The target is peptidase M15, a bacterial enzyme: MASRRIEDLHPTLQPLARQFVQECKDEGIDVLIYLTYRSGDEQNELYAQGRTKPGKIVTKVKAGHSDHNRMLDGKPASLAFDAVPLRTVDGKKVAIWNDPVLWSKMGEIATNIGLSWGGNWKKFVDKPHFYLKF

The starting binder is a helical miniprotein of 66 residues: NLDEEDFEKLAILVRERLIEPLKLFGKEQAKSYAEFLKSEMREMKKKGLSSKEYTDRFIEAVDKAL

This is the structural model for those sequences.
Amino acid sequence: MASRRIEDLHPTLQPLARQFVQECKDEGIDVLIYLTYRSGDEQNELYAQGRTKPGKIVTKVKAGHSDHNRMLDGKPASLAFDAVPLRTVDGKKVAIWNDPVLWSKMGEIATNIGLSWGGNWKKFVDKPHFYLKF
Amino acid sequence: NLDEEDFEKLAILVRERLIEPLKLFGKEQAKSYAEFLKSEMREMKKKGLSSKEYTDRFIEAVDKAL
């Protein structure tokens, strides 16, 4: 089951995620953390697609090998969270996927507080992805 | 230069990047991000940061992912 809870992040990442949200807010950027932990069962269902189940192949990663599927002492402890900037439109919060300035500001905030950012990946950019690098 | 196996891996990674927007936010949100990815890749090509071949295959992968 997919989680959006900060409590399902690795204990070291939890305060950084809270700081990230607050610092984005201080810069006028409202963010939604929409994925923290994805269960091993859900990851294996994605892995089965296009192999033992119909559909296109959408991942090369099994349960236990995703940053979103890590466990610590039997509890979820994801090493990454996914976030998207929001804008209020007619009183409703809407995810904004296509604003390069918002993405760049979020990435800058994240790296300044010690997070790594998928938006800096050279070949396979993943701008919603924020993570711990060991 | 990339071969066909490399481009198949690219297509898988593109689909992986779009699955969460699609599952959690629906097709219009996923399409919005897909168009953004293509636009960013075209800009990288203009700046000499991506080859024509890689850019074309990336855009093809995005168009086929949804």

The site on the target combines strands carrying Leu32, Tyr34 and Asp82, a helix carrying Leu46 and Tyr47, and loops carrying Arg38, Trp97 and the stretch from Lys122 to Pro128. The binder meets it mainly with its first two helices. All structures and outcomes here are computed, and none has been measured. Every swap is made in the binder, on the best design so far, called the template.

## Position 16

The first variant has glutamine in place of Glu16, which rests against the target's Thr59 from helix 1. Here is what the swap does: it raises predicted affinity.

Gln16 only grazes the target's Val58 and Thr59, while the binder's Arg17 gains a hydrogen bond to the backbone of target Phe124. The benefit may lie in that bond or in shedding an unpaired charge. This variant becomes the template.

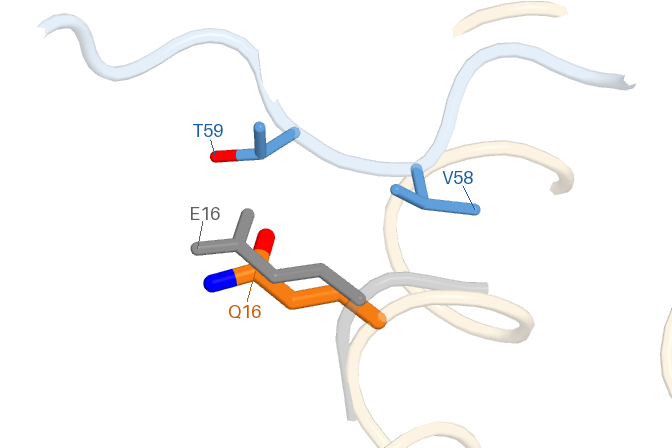
Glutamine in place of Glu16 near Val58 and Thr59, with the old side chain gray, the new one orange and target residues blue. Throughout, dashed lines are the polar contacts of just the one model drawn; some don't hold up in repeat predictions, and the text doesn't count them.

## Position 15

Glutamine in place of Arg15 changes a residue that lies against the target's Lys56 and Val58 and hydrogen-bonds to its Ile57 backbone. This variant is predicted to be a weaker binder than the template.

Gln15 keeps the packing but loses the bond, probably for lack of reach. Arg15 stays.

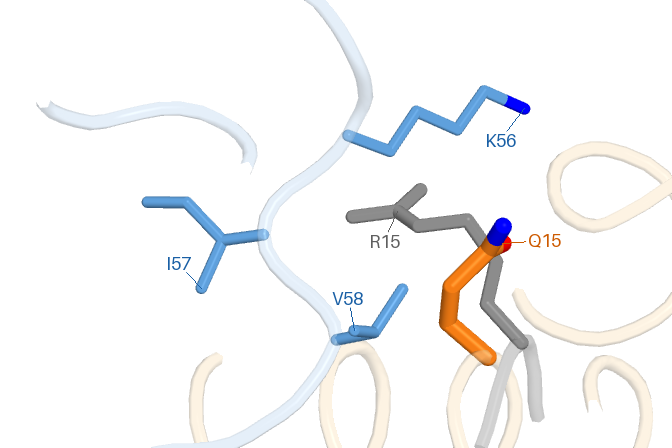
Glutamine in place of Arg15, beside the target's Lys56, Ile57 and Val58.

## Position 20

Next comes threonine in place of Glu20, which forms a salt bridge with the target's Arg38. With this swap, modelled binding stays about level.

Thr20 touches the target's Tyr34 instead. Either that compensates or the bridge is worth little. The template is unchanged.

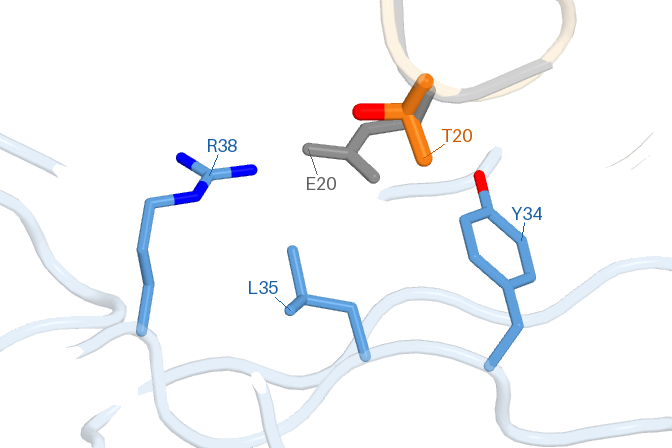
Threonine in place of Glu20, near the target's Tyr34, Leu35 and Arg38.

## Position 29

Helix 2 receives glutamate in place of Gln29, which both hydrogen-bonds to and leans on the target's Trp97. In silico, this should lower affinity sharply.

Glu29 keeps a hydrogen bond but loses the packing. The two side chains are nearly the same shape, so the likely cost is holding a charge against an aromatic surface. Gln29 stays.

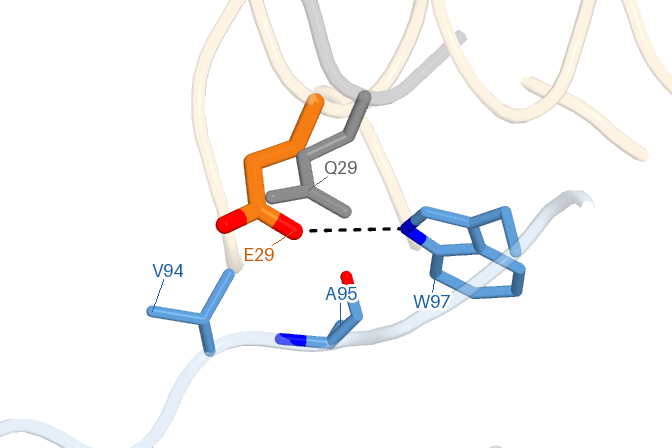
Glutamate in place of Gln29, by the target's Val94, Ala95 and Trp97.

## Positions 10, 15, 29 and 54

This variant has valine in place of Leu10, glutamate in place of Arg15, arginine in place of Gln29 and asparagine in place of Tyr54. On the target, Leu10 touches Phe124, Tyr54 grazes it, Arg15 holds the Lys56–Val58 stretch and Gln29 holds Trp97. We'd expect binding far weaker than the template's.

No reliable pose emerges, and the variant is dropped. Positions 15 and 29 have already proved sensitive, but no single swap can be blamed.

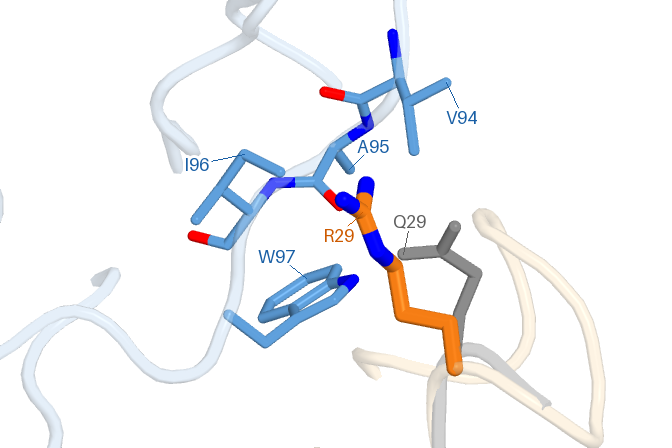
Arginine in place of Gln29, overlaid on the earlier pose near the target's Val94 to Trp97.

## Position 36

Valine in place of Phe36 shrinks a helix 2 residue that spans the target's Asn98, Pro100, Trp103 and Lys127. Here is the effect: predicted affinity goes up.

Val36 touches the target's Trp97 and Asn98, and the binder shifts. Its Ser32 loses a hydrogen bond to target Asn98, but Gln16 gains a backbone hydrogen bond with target Arg38, and Pro21 reaches target Tyr34. Removing the ring may let helix 1 settle better. This is the new template.

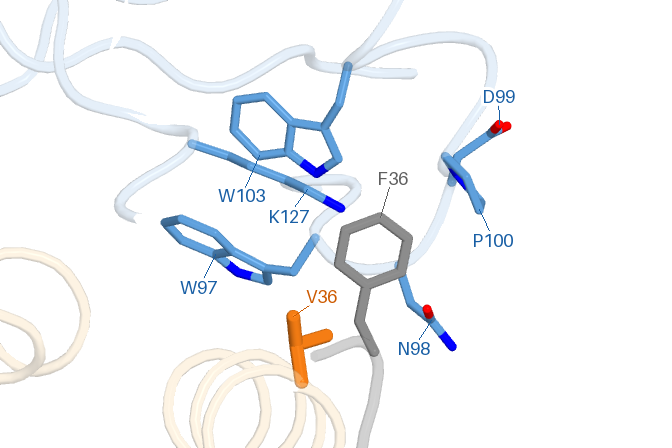
Valine in place of Phe36, among the target's Trp97, Asn98, Pro100, Trp103 and Lys127.

## Positions 9, 17, 20 and 32

Here we have arginine in place of Lys9, tyrosine in place of both Arg17 and Glu20, and alanine in place of Ser32. On the target, Lys9 contacts Tyr47 and Arg51, Arg17 bonds to the backbone of Phe124 and Val125, Glu20 touches Tyr34, and Ser32 brushes Trp97. The variant is predicted to be much the weaker binder.

It finds no convincing pose and is set aside. Losing Arg17's hydrogen bonds is one plausible cause, though nothing isolates it.

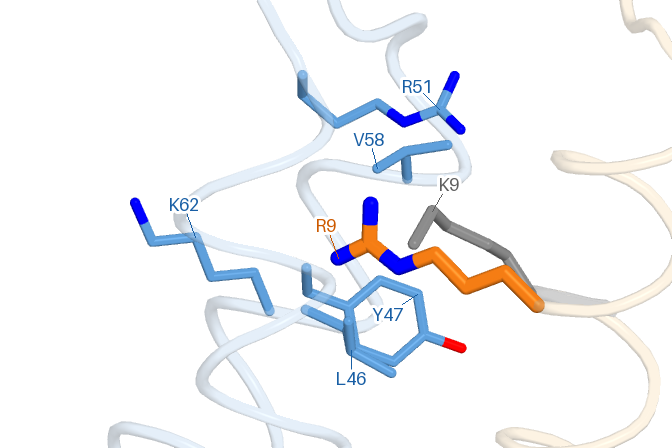
Arginine in place of Lys9, overlaid on the earlier pose near the target's Leu46, Tyr47 and Arg51.

## Position 10

Isoleucine in place of Leu10 alters a residue that now has no steady partner on the target. With it, computed binding holds roughly level.

The pose shifts and the binder's Lys9 stops packing against target Tyr47, but Ile10 also lacks a steady contact, which may explain the indifference. The template stands.

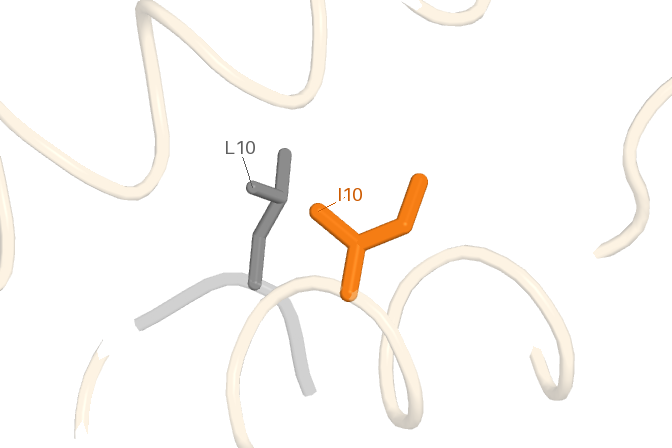
Isoleucine in place of Leu10, with no target residue close enough to draw.

## Positions 6, 25, 29 and 33

This variant has glutamate in place of Asp6, leucine in place of Phe25, methionine in place of Gln29 and phenylalanine in place of Tyr33. Asp6 pairs with the target's Arg51, and the other three surround its Trp97. In silico, the set should reduce affinity greatly.

No dependable pose is found. The swaps look mild, but together they strip a ring and polar groups from around that tryptophan, which may be too much. None is kept.

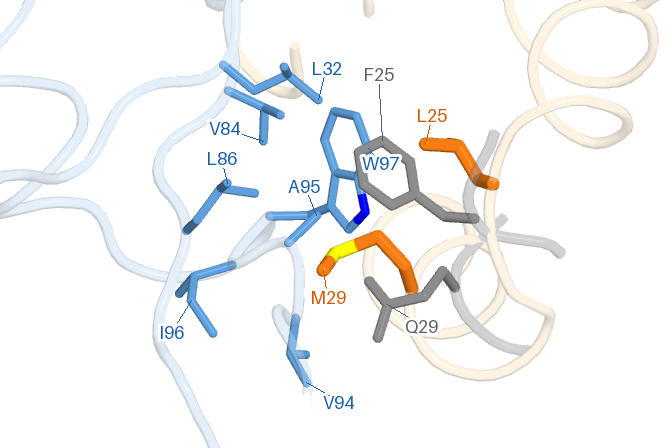
Leucine in place of Phe25 and methionine in place of Gln29, overlaid on the earlier pose near the target's Leu32, Ala95 and Trp97.

## Position 21

Alanine in place of Pro21 changes a helix 1 residue nestled against the target's Tyr34 and Trp97. We'd expect this variant to bind far more weakly than the template.

Ala21 hardly reaches Trp97. The binder shifts, and its Gln16 and Arg17 lose their bonds to target Arg38 and Phe124. Alanine usually suits a helix, but seems too small to fill this spot. Pro21 stays.

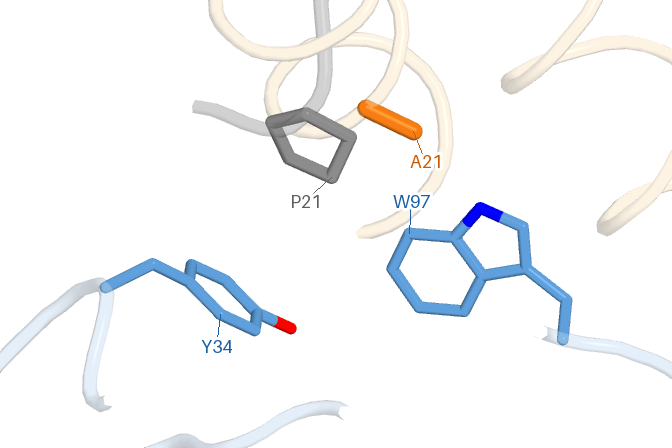
Alanine in place of Pro21, beside the target's Tyr34 and Trp97.

## Positions 16, 19, 36 and 54

Now come isoleucine in place of Gln16, glutamate in place of Ile19, and phenylalanine in place of both Val36 and Tyr54. On the target, Gln16 bonds to Arg38, Ile19 grazes it, Val36 touches Trp97 and Asn98, and Tyr54 touches Ile57 and Phe124. Here is what they do: predicted affinity drops steeply.

Ile16 meets the target's Leu46 and Phe36 regains its broad contact, but the pose moves and Arg17 loses its hydrogen bonds to the target's backbone. This fits the earlier preference for valine at 36 without isolating it. The variant is discarded.

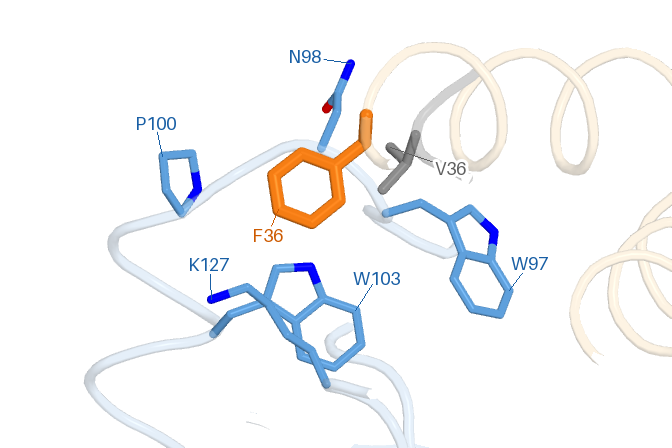
Phenylalanine in place of Val36, among the target's Trp97, Asn98, Pro100, Trp103 and Lys127.

## Position 25

Leucine in place of Phe25 is now tried alone. The old ring lies among the target's Leu32, Val84, Leu86, Ala95 and Trp97. Compared with the template, this variant is predicted to be far weaker.

No trustworthy pose remains. Being hydrophobic is apparently not enough here, and the pocket seems to need the ring's size and flat face. This swap alone could account for the earlier loss in the group that contained it. Phe25 stays.

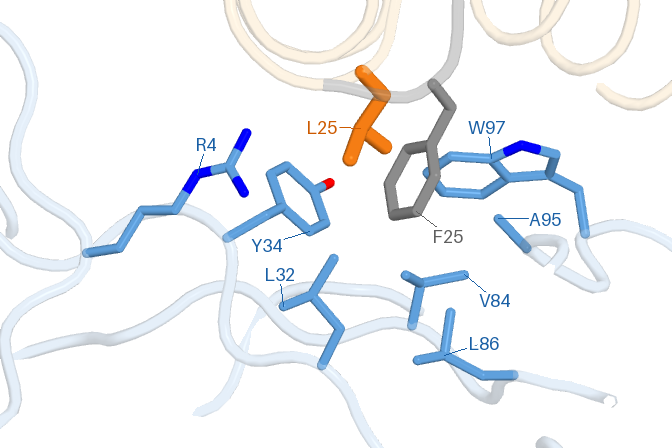
Leucine in place of Phe25, near the target's Leu32, Val84, Leu86, Ala95 and Trp97.

## Phenylalanine at position 49

A binder loop receives phenylalanine in place of Leu49, which touches the target's Lys123. With this swap, modelled binding falls a long way.

Phe49 contacts the target's Lys122 instead, and the pose shifts. The binder loses Lys9's packing on target Tyr47 and Gln16's bond to target Arg38, while its Glu20 nears the like-charged target Glu42. A change at the edge seems to unseat helix 1. Leu49 stays.

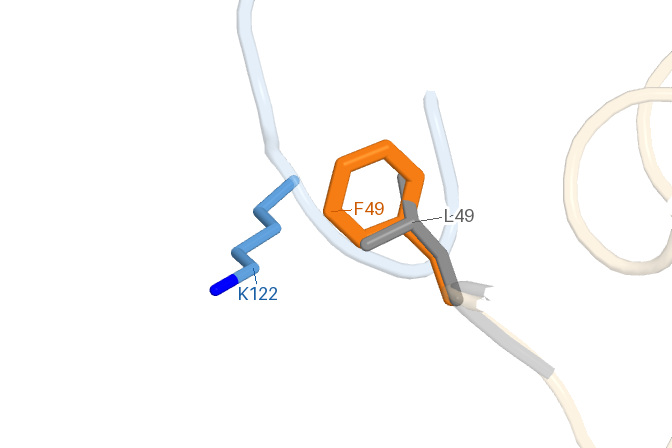
Phenylalanine in place of Leu49 by the target's Lys122, with the old binder overlaid on the new pose.

## Tryptophan at position 49

Tryptophan in place of Leu49 tests a larger ring at the same contact with target Lys123. In silico, it should lower affinity.

Trp49 also moves to the target's Lys122, with the same losses along helix 1. The penalty is smaller than phenylalanine's, so bulk alone is no explanation, and a new contact between the binder's Ile19 and target Leu46 may soften it. The template keeps leucine.

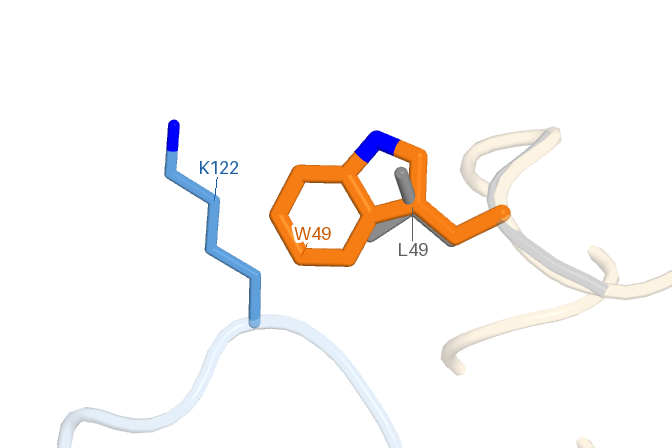
Tryptophan in place of Leu49 by the target's Lys122, with the old binder overlaid on the new pose.

## Positions 10, 11, 21 and 40

This variant has isoleucine in place of Leu10, leucine in place of both Ala11 and Pro21, and aspartate in place of Glu40. The first two have no steady partners, Pro21 touches the target's Tyr34 and Trp97, and Glu40 pairs with its Lys127. We'd expect stronger binding than the template's.

Leu21 and Asp40 keep those partners, and Leu11 has none. In a shifted pose, Ile10 meets the target's Lys123 and Phe124, and the binder's Leu2 and Asp6 also engage Lys123. Leucine may fill the aromatic gap while making a more regular helix than proline, but the credit belongs to the group. All four swaps enter the template.

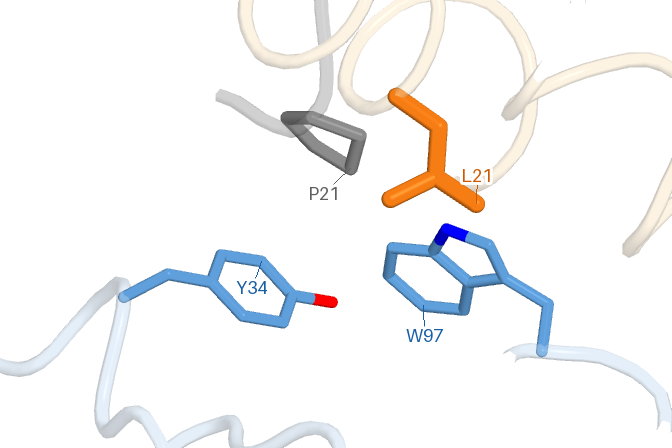
Leucine in place of Pro21, beside the target's Tyr34 and Trp97.

## Position 36 again

Isoleucine in place of Val36 adds one carbon to a residue now touching the target's Asn98 and Lys127. Here is the result: predicted affinity goes down.

Ile36 also reaches the target's Pro100, but the binder's Ser32, Leu37 and Met44 lose contact with target Trp97, Phe124 and Lys123, respectively. Like phenylalanine, it may prop helix 2 away from its best fit. Val36 stays.

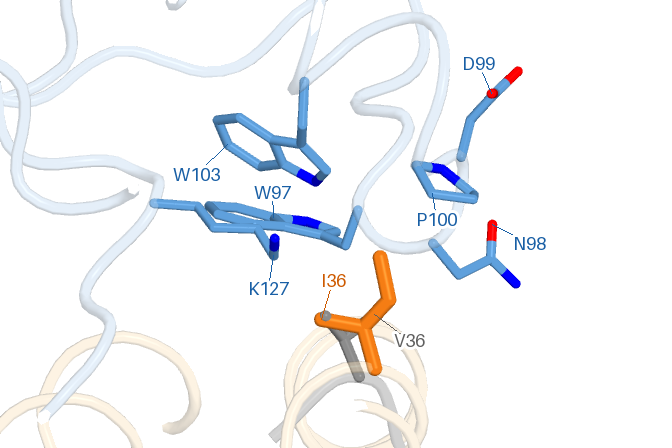
Isoleucine in place of Val36, near the target's Trp97, Asn98, Pro100 and Lys127.

## Positions 12, 20, 21 and 40

Here we have methionine in place of Ile12, lysine in place of Glu20, proline in place of Leu21 and asparagine in place of Asp40. On the target, Ile12 touches Tyr47, Gly50 and Arg51, Leu21 touches Tyr34 and Trp97, and the acids pair with Arg38 and Lys127. This variant is predicted to be the weaker binder by far.

It has no reliable pose and is dropped. Removing both acids and putting lysine near target Arg38 could be responsible, but the swaps cannot be separated.

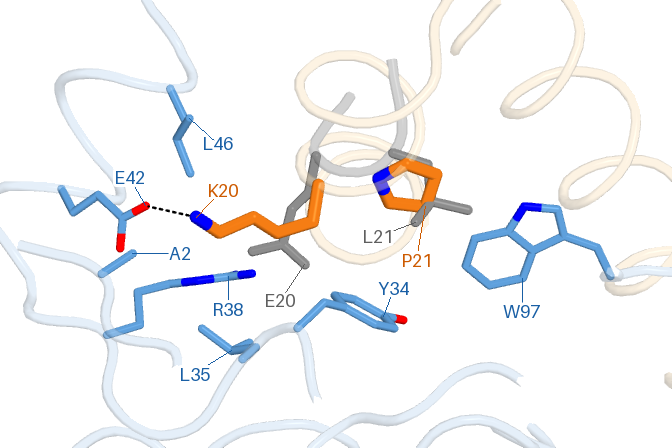
Lysine in place of Glu20 and proline in place of Leu21, near the target's Tyr34, Arg38 and Trp97.

## Position 20 again

Serine in place of Glu20 changes a residue that pairs with the target's Arg38 but also lies near its negative Asp82. With serine there, computed binding stays about the same.

Ser20 makes no steady contact. Attraction and repulsion may have cancelled, or, as threonine also suggests, the bridge adds little. Glu20 stays.

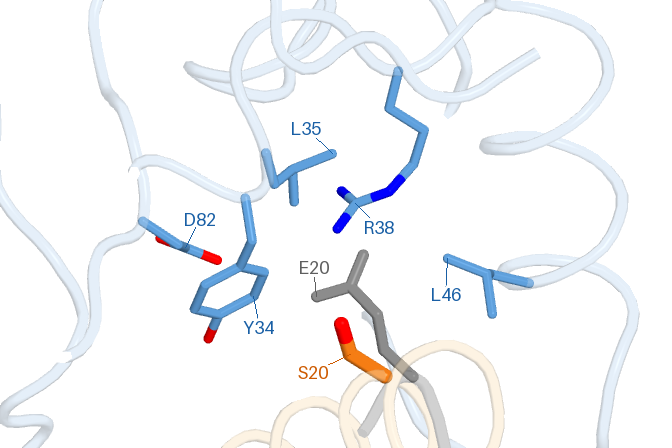
Serine in place of Glu20, near the target's Tyr34, Arg38 and Asp82.

## What the target wants

The best design overall carries Ile10, Leu11, Gln16, Leu21, Val36 and Asp40. It has a confidently modelled interface and is predicted to bind far better than the start.

Its sequence is: NLDEEDFEKILILVRQRLIELLKLFGKEQAKSYAEVLKSDMREMKKKGLSSKEYTDRFIEAVDKAL

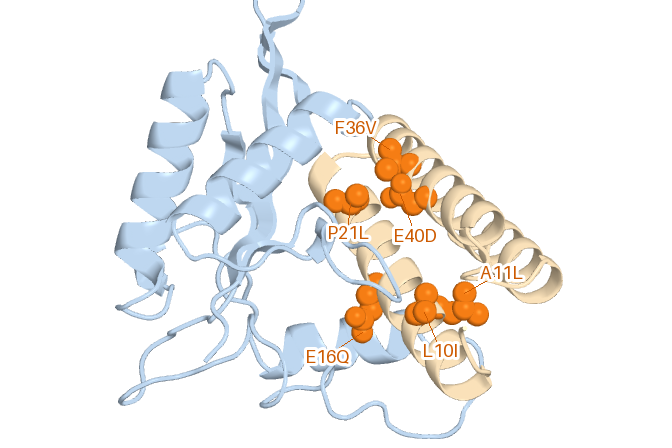
The final complex, with the target pale blue, the binder pale orange and the side chains that differ from the start as orange spheres.

The predictions favor a close fit around the target's Tyr34 and Trp97. On the binder, that means phenylalanine at 25, neutral glutamine at 29 and a side chain larger than alanine at 21, with Tyr33 alongside. They prefer compact valine at 36 and, in earlier poses, glutamine at 16 and arginine at 15.

In the final model, the binder's Ile10, Leu13, Val14 and Leu37 cover the target's Phe124. Its Arg17 pairs with target Asp82 and Asp126, while its Asp6 and Asp40 meet target Lys123 and Lys127, although none of these three is tested alone. Position 20 tolerates small polar residues.

The predictions argue against leucine at 25, a negative charge at 29, alanine at 21, extra bulk at 36 and phenylalanine or tryptophan at 49.